# Minibinder swaps against a DksA/TraR C4-type zinc finger protein

The target is a zinc finger DksA/TraR C4-type domain-containing protein from Catellatospora.

Target sequence: MNAEGETMTPETDAVDLTDLGRMLRQRHDDTAEQLRGLREQTGSVLAGESGSGDAADVGTLAVESSEQAALAAALAEQLARLRAAVARLDAGTFGVCERCGKQVPPVRLQVMPWVTHCVPCQSAAEKRR

Starting binder sequence: SEKEVILADISEFSKTASQNKNFSDIYIELLLKYIEEIAKYSKPSYDEIKKIAKKYLEKKLSKKKFNELLKKIKEIIEKAQ

A model of the two together, with the target as the first chain:
Amino acid sequence: MNAEGETMTPETDAVDLTDLGRMLRQRHDDTAEQLRGLREQTGSVLAGESGSGDAADVGTLAVESSEQAALAAALAEQLARLRAAVARLDAGTFGVCERCGKQVPPVRLQVMPWVTHCVPCQSAAEKRR
Amino acid sequence: SEKEVILADISEFSKTASQNKNFSDIYIELLLKYIEEIAKYSKPSYDEIKKIAKKYLEKKLSKKKFNELLKKIKEIIEKAQ
């Protein structure tokens, strides 16, 4: 019950795997909630406004719907990558470089939880033959 | 190169963070922490990072906060030299 309260030790990384997992799930949930809210807003506008008949409002709605569709697509892509990262967390492989087996630096995982390689291995893969 | 991977990371993080409805100082702190950590191994150009920040973050921050961000990034990069 108190295991999570002892994160103040100075000799460990600023973030451990439990903290990374919590941050990953939070980012996943925030992204999913934002996408869900955006789709509800877009769906409500289209369903409720289709019979309105105000030409200026229709034109404005069409532009906003196009921009909202582009954002929704971007969030869906982010969410898919976050879900894959959560799957790795659940499988016990989160944070382990798939090429060299070393731990990916925690700060990189905080900003880019979907990465599967450390920087050197990623760089080597991009320089291949 | 490792530098190219690092710049791509910064760019992708800045882009995805800027798309988050709840964009906040926590995201900025994460970005600065990443830059600080990576500067120990690779020394990305301040100008390259500044271009990324202007592209994705300038419109998401007040003028004061954006200038403070750039100043902190410059300090981190110059210390790594």
């Amino acid at each position: 019950m108190n295991a999570e309260g002892e994160t103040m030790t100075p000799e460990t990384d600023a973030v451990d795997l439990t903290d990374l997992g919590r941050m990953l799930r939070q980012r996943h949930d925030d992204t999913a909630e934002q996408l869900r809210g955006l789709r509800e807003q877009t769906g409500s506008v289209l369903a409720g406004e289709s019979g309105s008949g105000d030409a200026a409002d229709v034109g404005t709605l069409a532009v906003e719907s196009s921009e909202q569709a582009a954002l929704a697509a971007a969030l869906a892509e982010q969410l898919a990558r976050l879900r894959a990262a959560v799957a790795r967390l659940d499988a016990g492989t989160f944070g382990v470089c798939e090429r060299c087996g070393k731990q990916v630096p925690p700060v990189r995982l905080q900003v880019m939880p979907w990465v599967t390689h450390c920087v050197p291995c990623q760089s080597a893969a991009e320089k291949r033959r | 190169s490792e530098k190219e991977v690092i710049l791509a990371d910064i760019s992708e993080f800045s882009k995805t963070a800027s798309q988050n409805k709840n964009f906040s100082d926590i995201y900025i702190e994460l970005l600065l922490k990443y830059i600080e950590e990576i500067a120990k191994y690779s020394k990305p150009s301040y100008d390259e990072i500044k271009k990324i920040a202007k592209k994705y973050l300038e419109k998401k921050l007040s003028k004061k906060k954006f200038n403070e961000l750039l100043k902190k990034i410059k300090e981190i990069i110059e210390k790594a030299q």

The structures and outcomes here are all computed: each effect comes from how a structure prediction model scores the interface, and no experiment has confirmed any of them.

## Phe13→Tyr, Lys43→Leu

This design swaps Phe13 on the binder's helix 1 and Lys43 in a loop. The predicted effect is neutral, so the starting design remains the best design so far. Phe13 rests on the target's Arg27 and Val111; Tyr13 keeps Val111 but loses Arg27. Residue 43 has no steady target contact either way, and the binder's Lys33 loses its contact with Val107. Tyr is still a large aromatic, which may be why so little changes.

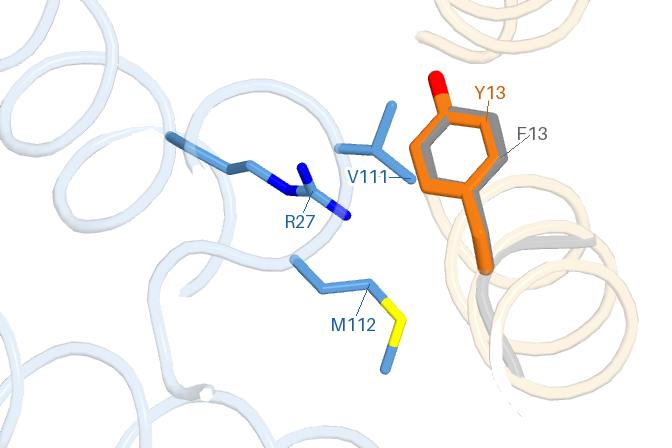
Phe13→Tyr, with the old side chain in gray, the new one in orange and the target's Arg27, Val111 and Met112 in blue. Dashes in these pictures mark polar contacts in a single prediction; the discussion ignores those that don't recur across predictions.

## Asp9→Trp, Thr16→Asn, Tyr34→Met

Two swaps fall on helix 1 and one, Tyr34→Met, on helix 2. The design is a far poorer predicted binder than the best design so far, and none of the three is kept. The model finds no reliable placement for it, so only the old contacts can be read. Asp9 forms a salt bridge with the target's Arg108 and touches Met112, Thr16 hydrogen-bonds to Arg27 and sits on Gln78, and Tyr34 covers Val107, Arg108 and Val111. A likely factor is that Trp9 has no charge to pair with Arg108, but the three swaps can't be separated.

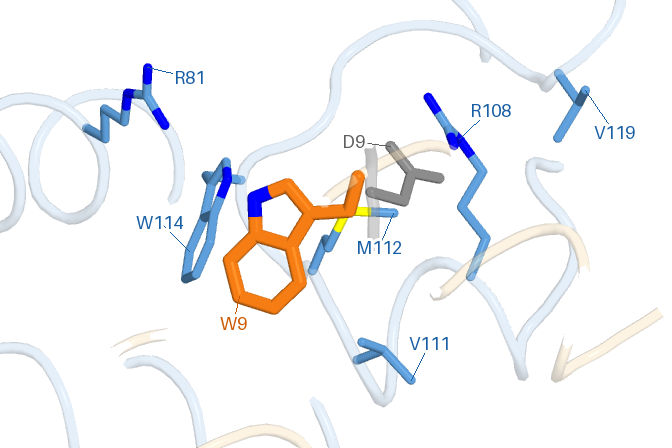
Asp9→Trp, shown with the target's Arg108, Met112 and neighboring residues.

## Glu12→Arg, Lys33→Ala, Glu37→Tyr

Here one swap is on helix 1 and two are on helix 2. The design is much less likely to bind, by the model, and the best design so far stands. Again there is no trustworthy pose. In the old one, Glu12 forms a salt bridge with the target's Arg81 and lies on Met112 and Trp114, while Lys33 and Glu37 both rest on Val107. Arg12 would bring a positive charge towards the positive Arg81, a plausible contributor to the loss.

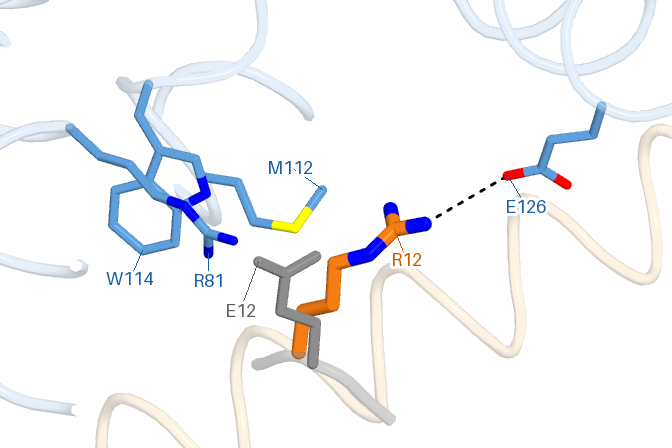
Glu12→Arg, shown with the target's Arg81, Met112, Trp114 and Glu126.

## Phe13→Tyr, Ile38→Ala, Lys43→Leu

This design adds Ile38→Ala, on helix 2, to the pair from the first design. It is a better predicted binder than the starting design and becomes the best design so far. Tyr13 again keeps the target's Val111 and gives up Arg27. Neither residue 38 nor residue 43 touches the target, but the binder's Tyr41 now reaches Val119 and Pro120. Since the other two swaps alone make no difference, the gain points to Ile38→Ala in their company. The smaller Ala may leave Tyr41 freer to settle there.

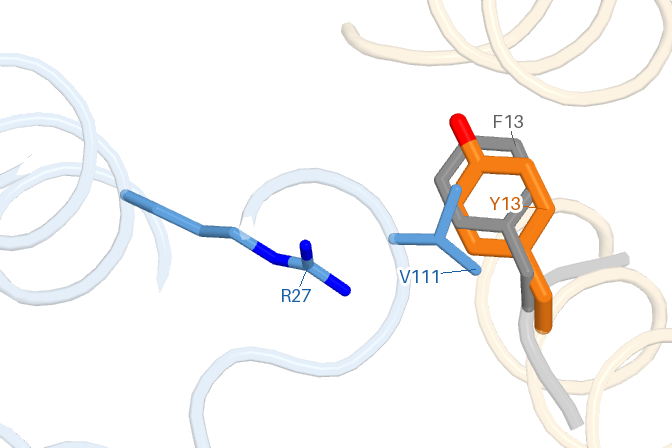
Phe13→Tyr, shown with the target's Arg27 and Val111.

## Phe23→Tyr, Glu37→Pro

One swap is in a loop and the other is on helix 2. There is a large predicted loss, and neither swap is carried forward. The listed contacts don't account for it: residue 23 has no steady contact before or after, and both Glu37 and Pro37 rest on the target's Val107. Proline fits poorly inside a helix, so strain in the binder itself is a reasonable suspicion.

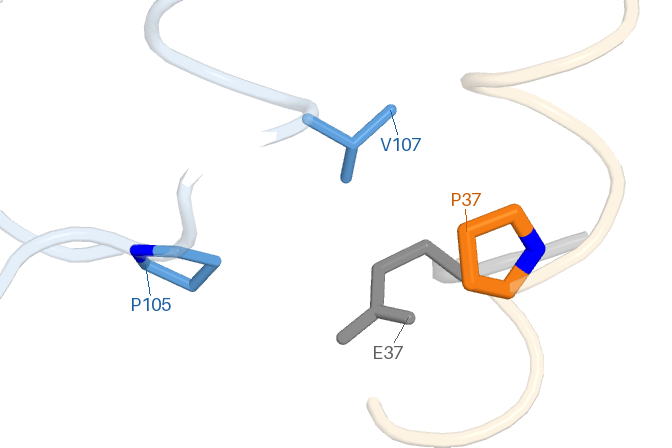
Glu37→Pro, shown with the target's Pro105 and Val107.

## Thr16→Ile, Glu48→Lys

These swaps sit on helix 1 and helix 3. The design is predicted to bind more tightly, and it becomes the best design so far. Thr16, which in the previous best touches only the target's Gln78, gives way to an Ile that covers both Gln78 and Trp114. A larger, greasier side chain plausibly suits the broad aromatic Trp114. Residue 48 makes no steady target contact with either side chain, but as the swaps came together, its share is unknown.

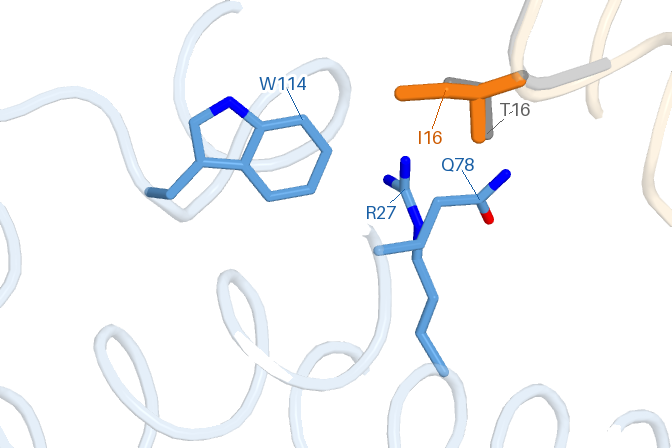
Thr16→Ile, shown with the target's Arg27, Gln78 and Trp114.

## Val5→His, Asp9→Gln, Tyr41→Glu

Two swaps are on helix 1 and the third is on helix 2. The predicted effect is strongly negative, and the best design so far is unchanged. No reliable pose emerges. Before the swaps, Val5 nestles against the target's Val119, Gln122 and Ser123, Asp9 pairs with Arg108 and touches Met112, and Tyr41 covers Val119 and Pro120. Glu41 would set a charge against that nonpolar pair, and Gln9 can't form a salt bridge; either could contribute.

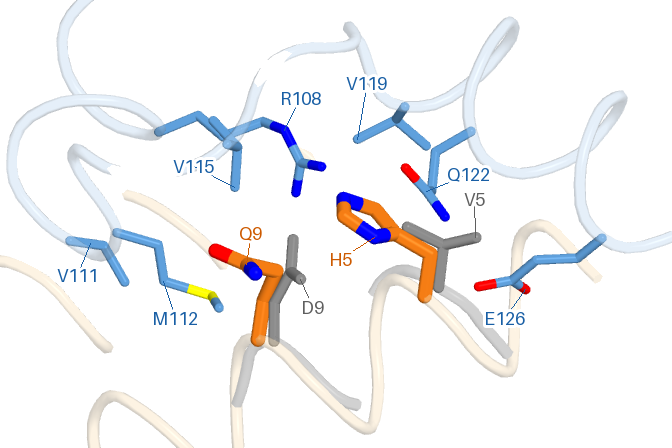
Val5→His and Asp9→Gln, with the variant laid onto the earlier design's pose beside the target's Arg108, Val119 and Gln122.

## Glu2→Leu, Val5→Ala, Tyr41→His

Positions 2 and 5 are on helix 1, position 41 on helix 2. By the model, this is a far weaker binder, and all three swaps are dropped. Leu2 does well on paper, keeping the target's Val119 and the hydrogen bond from its own backbone to Ser123 while adding Pro120. Ala5, however, holds only Ser123, and His41 has no steady contact. Contacts from the binder's Ile6, Lys21 and Glu37 also vanish. Ala is probably too small to fill Val5's place.

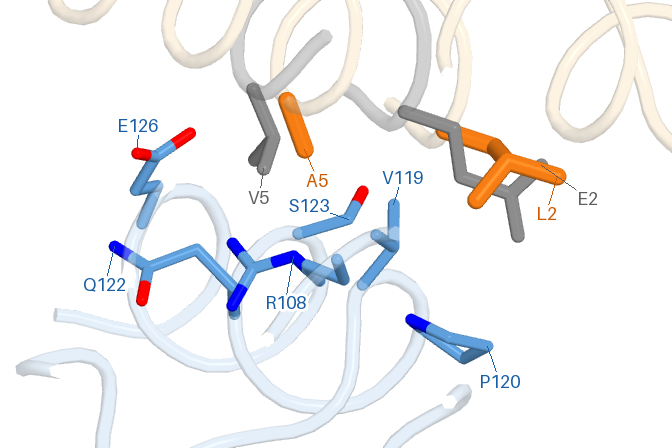
Val5→Ala and Glu2→Leu, shown with the target's Val119, Pro120, Gln122 and Ser123.

## Asp9→Ser, Glu12→Gln, Glu37→Gln

Three acidic residues are replaced, two on helix 1 and one on helix 2. The result is a much poorer predicted binder, so the best design so far holds its place. The model offers no dependable pose. Asp9 and Glu12 had formed salt bridges with the target's Arg108 and Arg81, both also touching Met112, and Glu37 had rested on Pro105 and Val107. Uncharged Ser and Gln can't replace those salt bridges, which may explain part of the loss.

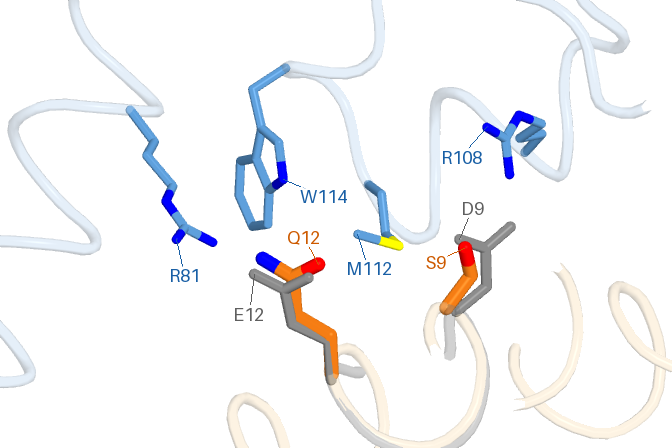
Glu12→Gln and Asp9→Ser, with the variant laid onto the earlier design's pose beside the target's Arg81, Arg108, Met112 and Trp114.

## Val5→His, Asp9→Glu, Tyr41→Leu

The same three positions as in an earlier design receive a partly different set. The model predicts weaker binding, a plain loss rather than a collapse, and nothing is carried forward. Glu9 keeps both the salt bridge with the target's Arg108 and the contact with Met112. His5 trades Ser123 for Glu126, to which it also hydrogen-bonds. Leu41 keeps Val119 but loses Pro120, and the binder's Tyr34 loses Val107. Leu's lack of an aromatic ring may matter at 41, though the blame can't be assigned.

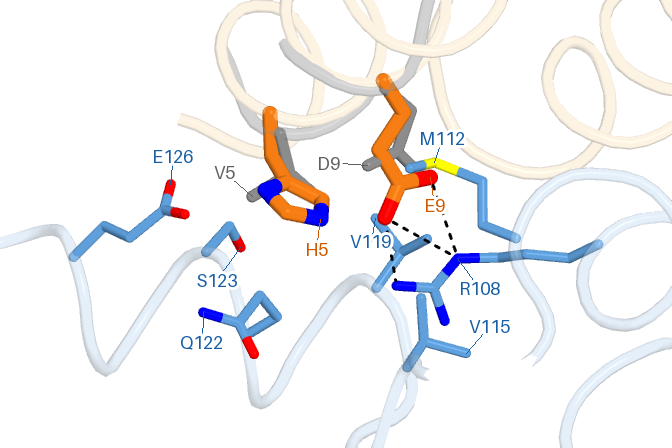
Val5→His and Asp9→Glu, shown with the target's Arg108, Met112, Gln122 and Glu126.

## Glu2→Lys, Tyr13→Phe, Ile16→Thr

All three swaps are on helix 1, and two restore starting residues. The predicted effect is negligible, and the best design so far stays as it was. Lys2 keeps the target's Val119 and the backbone hydrogen bond to Ser123, and adds Pro120. Phe13 holds Val111 just as Tyr13 does. Thr16 loses Trp114 but hydrogen-bonds to Arg27, one contact perhaps offsetting the other.

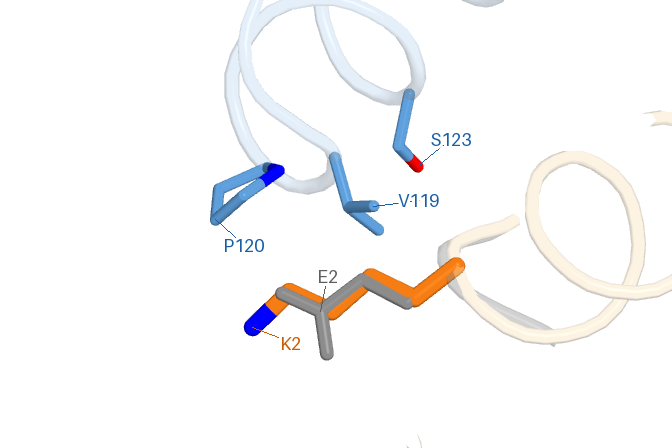
Glu2→Lys, shown with the target's Val119, Pro120 and Ser123.

## Glu12→Arg, Leu30→Pro, Lys33→Tyr

Position 12 is on helix 1; 30 and 33 are on helix 2. This design is far less likely to bind, by the model, and is set aside. Arg12 still touches the target's Met112 but loses the salt bridge with Arg81. Pro30 keeps Gln110 and loses Val111. There are gains too: Tyr33 sits firmly on Val107, which Lys33 only grazes, and the binder's Asn20 hydrogen-bonds to Thr31 and Gln78. They don't rescue the design, perhaps because proline disturbs helix 2.

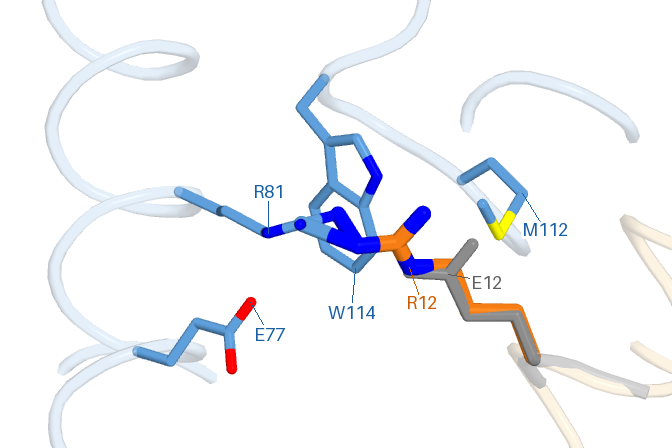
Glu12→Arg, shown with the target's Glu77, Arg81, Met112 and Trp114.

## Val5→Thr, Ile16→Arg, Tyr41→Val

Two swaps are on helix 1 and one is on helix 2. A large predicted loss follows, leaving the best design so far in place. Thr5 keeps the target's Val119 and Gln122, swapping Ser123 for a hydrogen bond to Glu126. Arg16 forms a salt bridge with Glu77 but also lies close to Arg81, a like charge that probably costs something. Val41 just grazes Val119, and the binder's Gln19 loses its contacts with Gln34, Leu71 and Gln78.

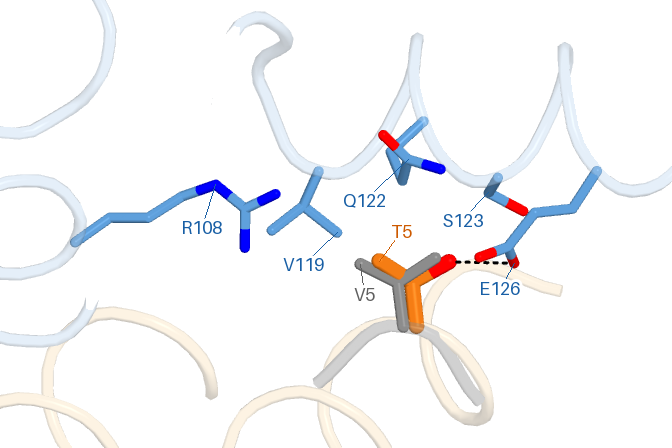
Val5→Thr, shown with the target's Val119, Gln122, Ser123 and Glu126.

## Val5→Ile, Asp9→Glu, Glu12→Gln

These are three conservative-looking swaps on helix 1. Even so, the design is a far poorer predicted binder, and none is kept. The binder shifts on the target. Ile5 loses Val119 and touches Gln122, Ser123 and Glu126. Glu9 retains its salt bridge with Arg108 and its contact with Met112, while Gln12 has only a hydrogen bond to Arg81. The binder's Ile6, Gln19 and Lys21 lose contacts as well. Ile's extra bulk at 5 may be part of the cause.

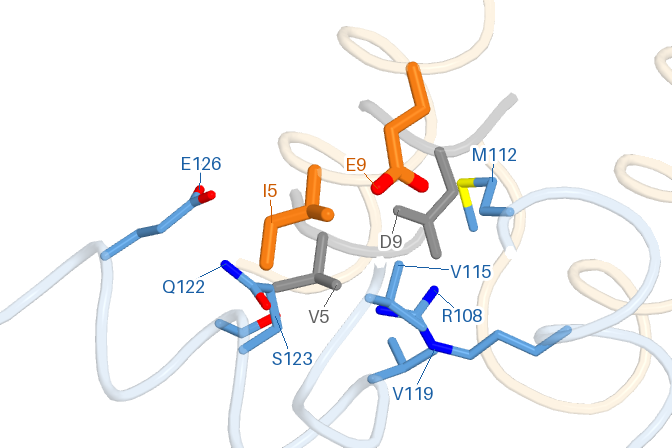
Val5→Ile and Asp9→Glu, shown with the target's Arg108, Met112, Val119 and Gln122.

## Glu2→Met, Val5→Phe, Asn22→His

Two swaps are on helix 1 and one is in the loop after it. The model predicts much weaker binding, and the best design so far remains. Met2 keeps the target's Val119 but not the backbone hydrogen bond to Ser123. Phe5 loses Val119 while touching Gln122, Ser123 and Glu126, so it may be too large for the spot. His22 gains Asp30, but the binder's Ile6 and Glu12 lose Val119 and Met112.

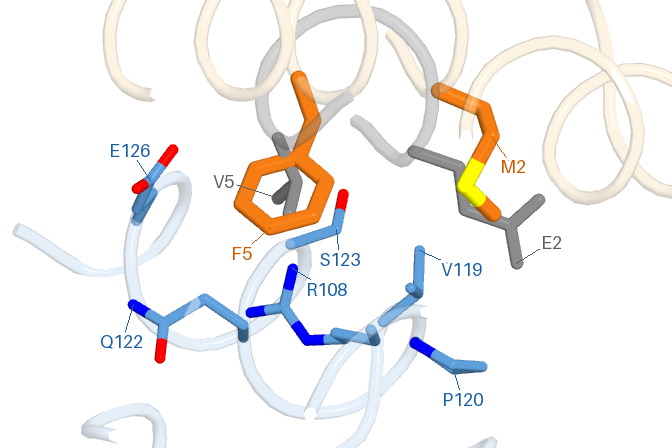
Val5→Phe and Glu2→Met, shown with the target's Val119, Gln122, Ser123 and Glu126.

## Glu2→Asn, Glu4→Ser, Tyr27→Asn

Positions 2 and 4 are on helix 1, position 27 on helix 2. The design shows a predicted gain and becomes the best design so far. Asn2 keeps the target's Val119, though its backbone no longer hydrogen-bonds to Ser123. Glu4 had sat near the target's Glu126, and Ser4 removes that clash of like charges, a plausible source of the gain. Residue 27 has no steady target contact before or after. The three effects remain unseparated.

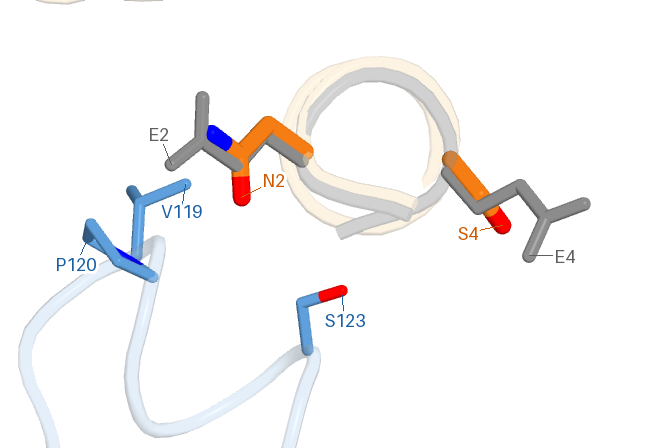
Glu2→Asn and Glu4→Ser, shown with the target's Val119, Pro120 and Ser123.

## Val5→Trp, Leu30→Ile, Glu37→Asn

One swap is on helix 1 and two are on helix 2. The predicted effect is strongly negative, and all three are discarded. No new pose can be trusted. The old Val5 fits against the target's Val119, Gln122 and Ser123, Leu30 against Gln110 and Val111, and Glu37 against Pro105 and Val107. Trp is far bulkier than Val, which makes position 5 a suspect, not a proven cause.

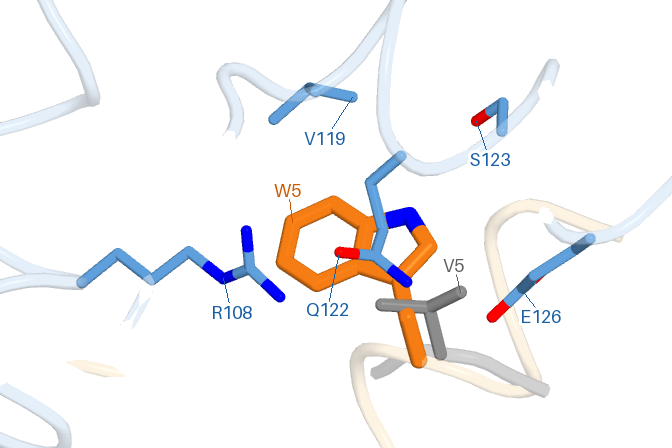
Val5→Trp, shown with the target's Val119, Gln122, Ser123 and Glu126.

## Glu12→Ala, Glu37→Ala

Position 12 is on helix 1 and position 37 on helix 2. The model sees essentially no change, so the best design so far is kept. Ala12 gives up the salt bridge with the target's Arg81 but still touches Met112. Ala37 loses Pro105 and only skims Val107. Evidently neither Glu side chain is indispensable in this prediction, perhaps because small, neutral Ala is easily accommodated.

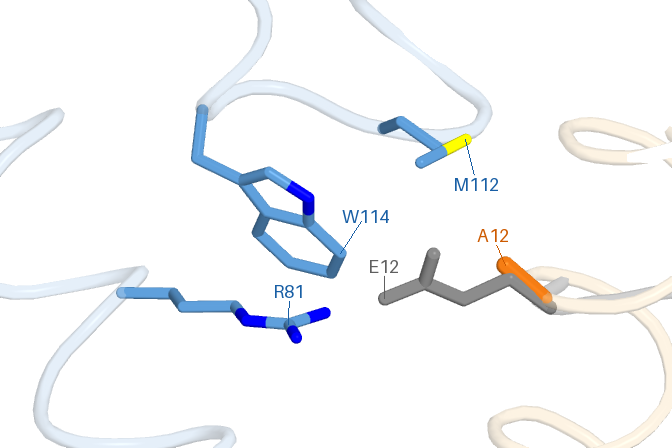
Glu12→Ala, shown with the target's Arg81, Met112 and Trp114.

## The overall best design

The overall best is the design that brought in Glu2→Asn, Glu4→Ser and Tyr27→Asn, on top of Phe13→Tyr, Thr16→Ile, Ile38→Ala, Lys43→Leu and Glu48→Lys. It is a far better predicted binder than the starting design, with a confidently modelled interface.

Final binder sequence: SNKSVILADISEYSKIASQNKNFSDINIELLLKYIEEAAKYSLPSYDKIKKIAKKYLEKKLSKKKFNELLKKIKEIIEKAQ

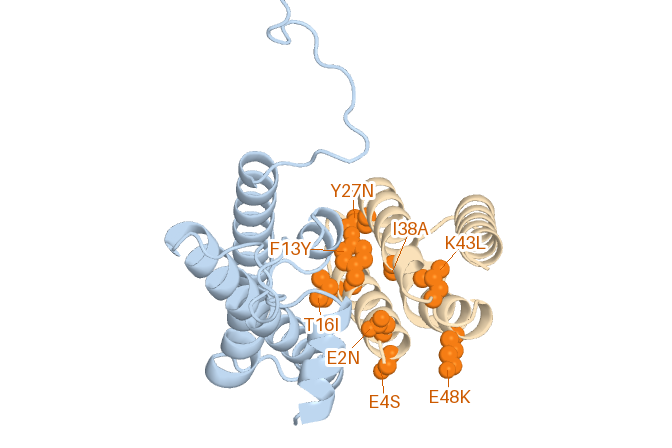
The whole final complex, with the target in pale blue, the binder in pale orange and the side chains that differ from the start as orange spheres.

## What this target wants from a binder

The predictions favor a compact, nonpolar residue at position 5, against the target's Val119, Gln122 and Ser123. Val is the best seen; Ala, Thr, Ile, His, Phe and Trp all appear in losing designs, though always with other swaps. Tyr41 belongs beside Val119 and Pro120: Glu, His, Leu and Val there all accompany losses. An aromatic suits position 13, where Phe and Tyr perform alike against Val111.

Asp9 is worth keeping for Arg108. Glu preserves that salt bridge, yet both designs carrying it lose, so the pairing alone isn't enough. Glu12 pairs with Arg81 but looks replaceable by Ala; designs with Arg or Gln there do badly, in mixed company. At 16, Ile against Trp114 or Thr near Arg27 seems workable, while Arg close to Arg81 looks risky. Position 2 is tolerant, with Glu, Lys and Asn all appearing in good designs.

On helix 2, Leu30 and Tyr34 cover Val111 and its neighbors and are best left alone on present evidence. Proline in this helix is best avoided, and so is negative charge near the target's Glu126. Finally, residues that never touch the target can still matter, as Ile38→Ala suggests.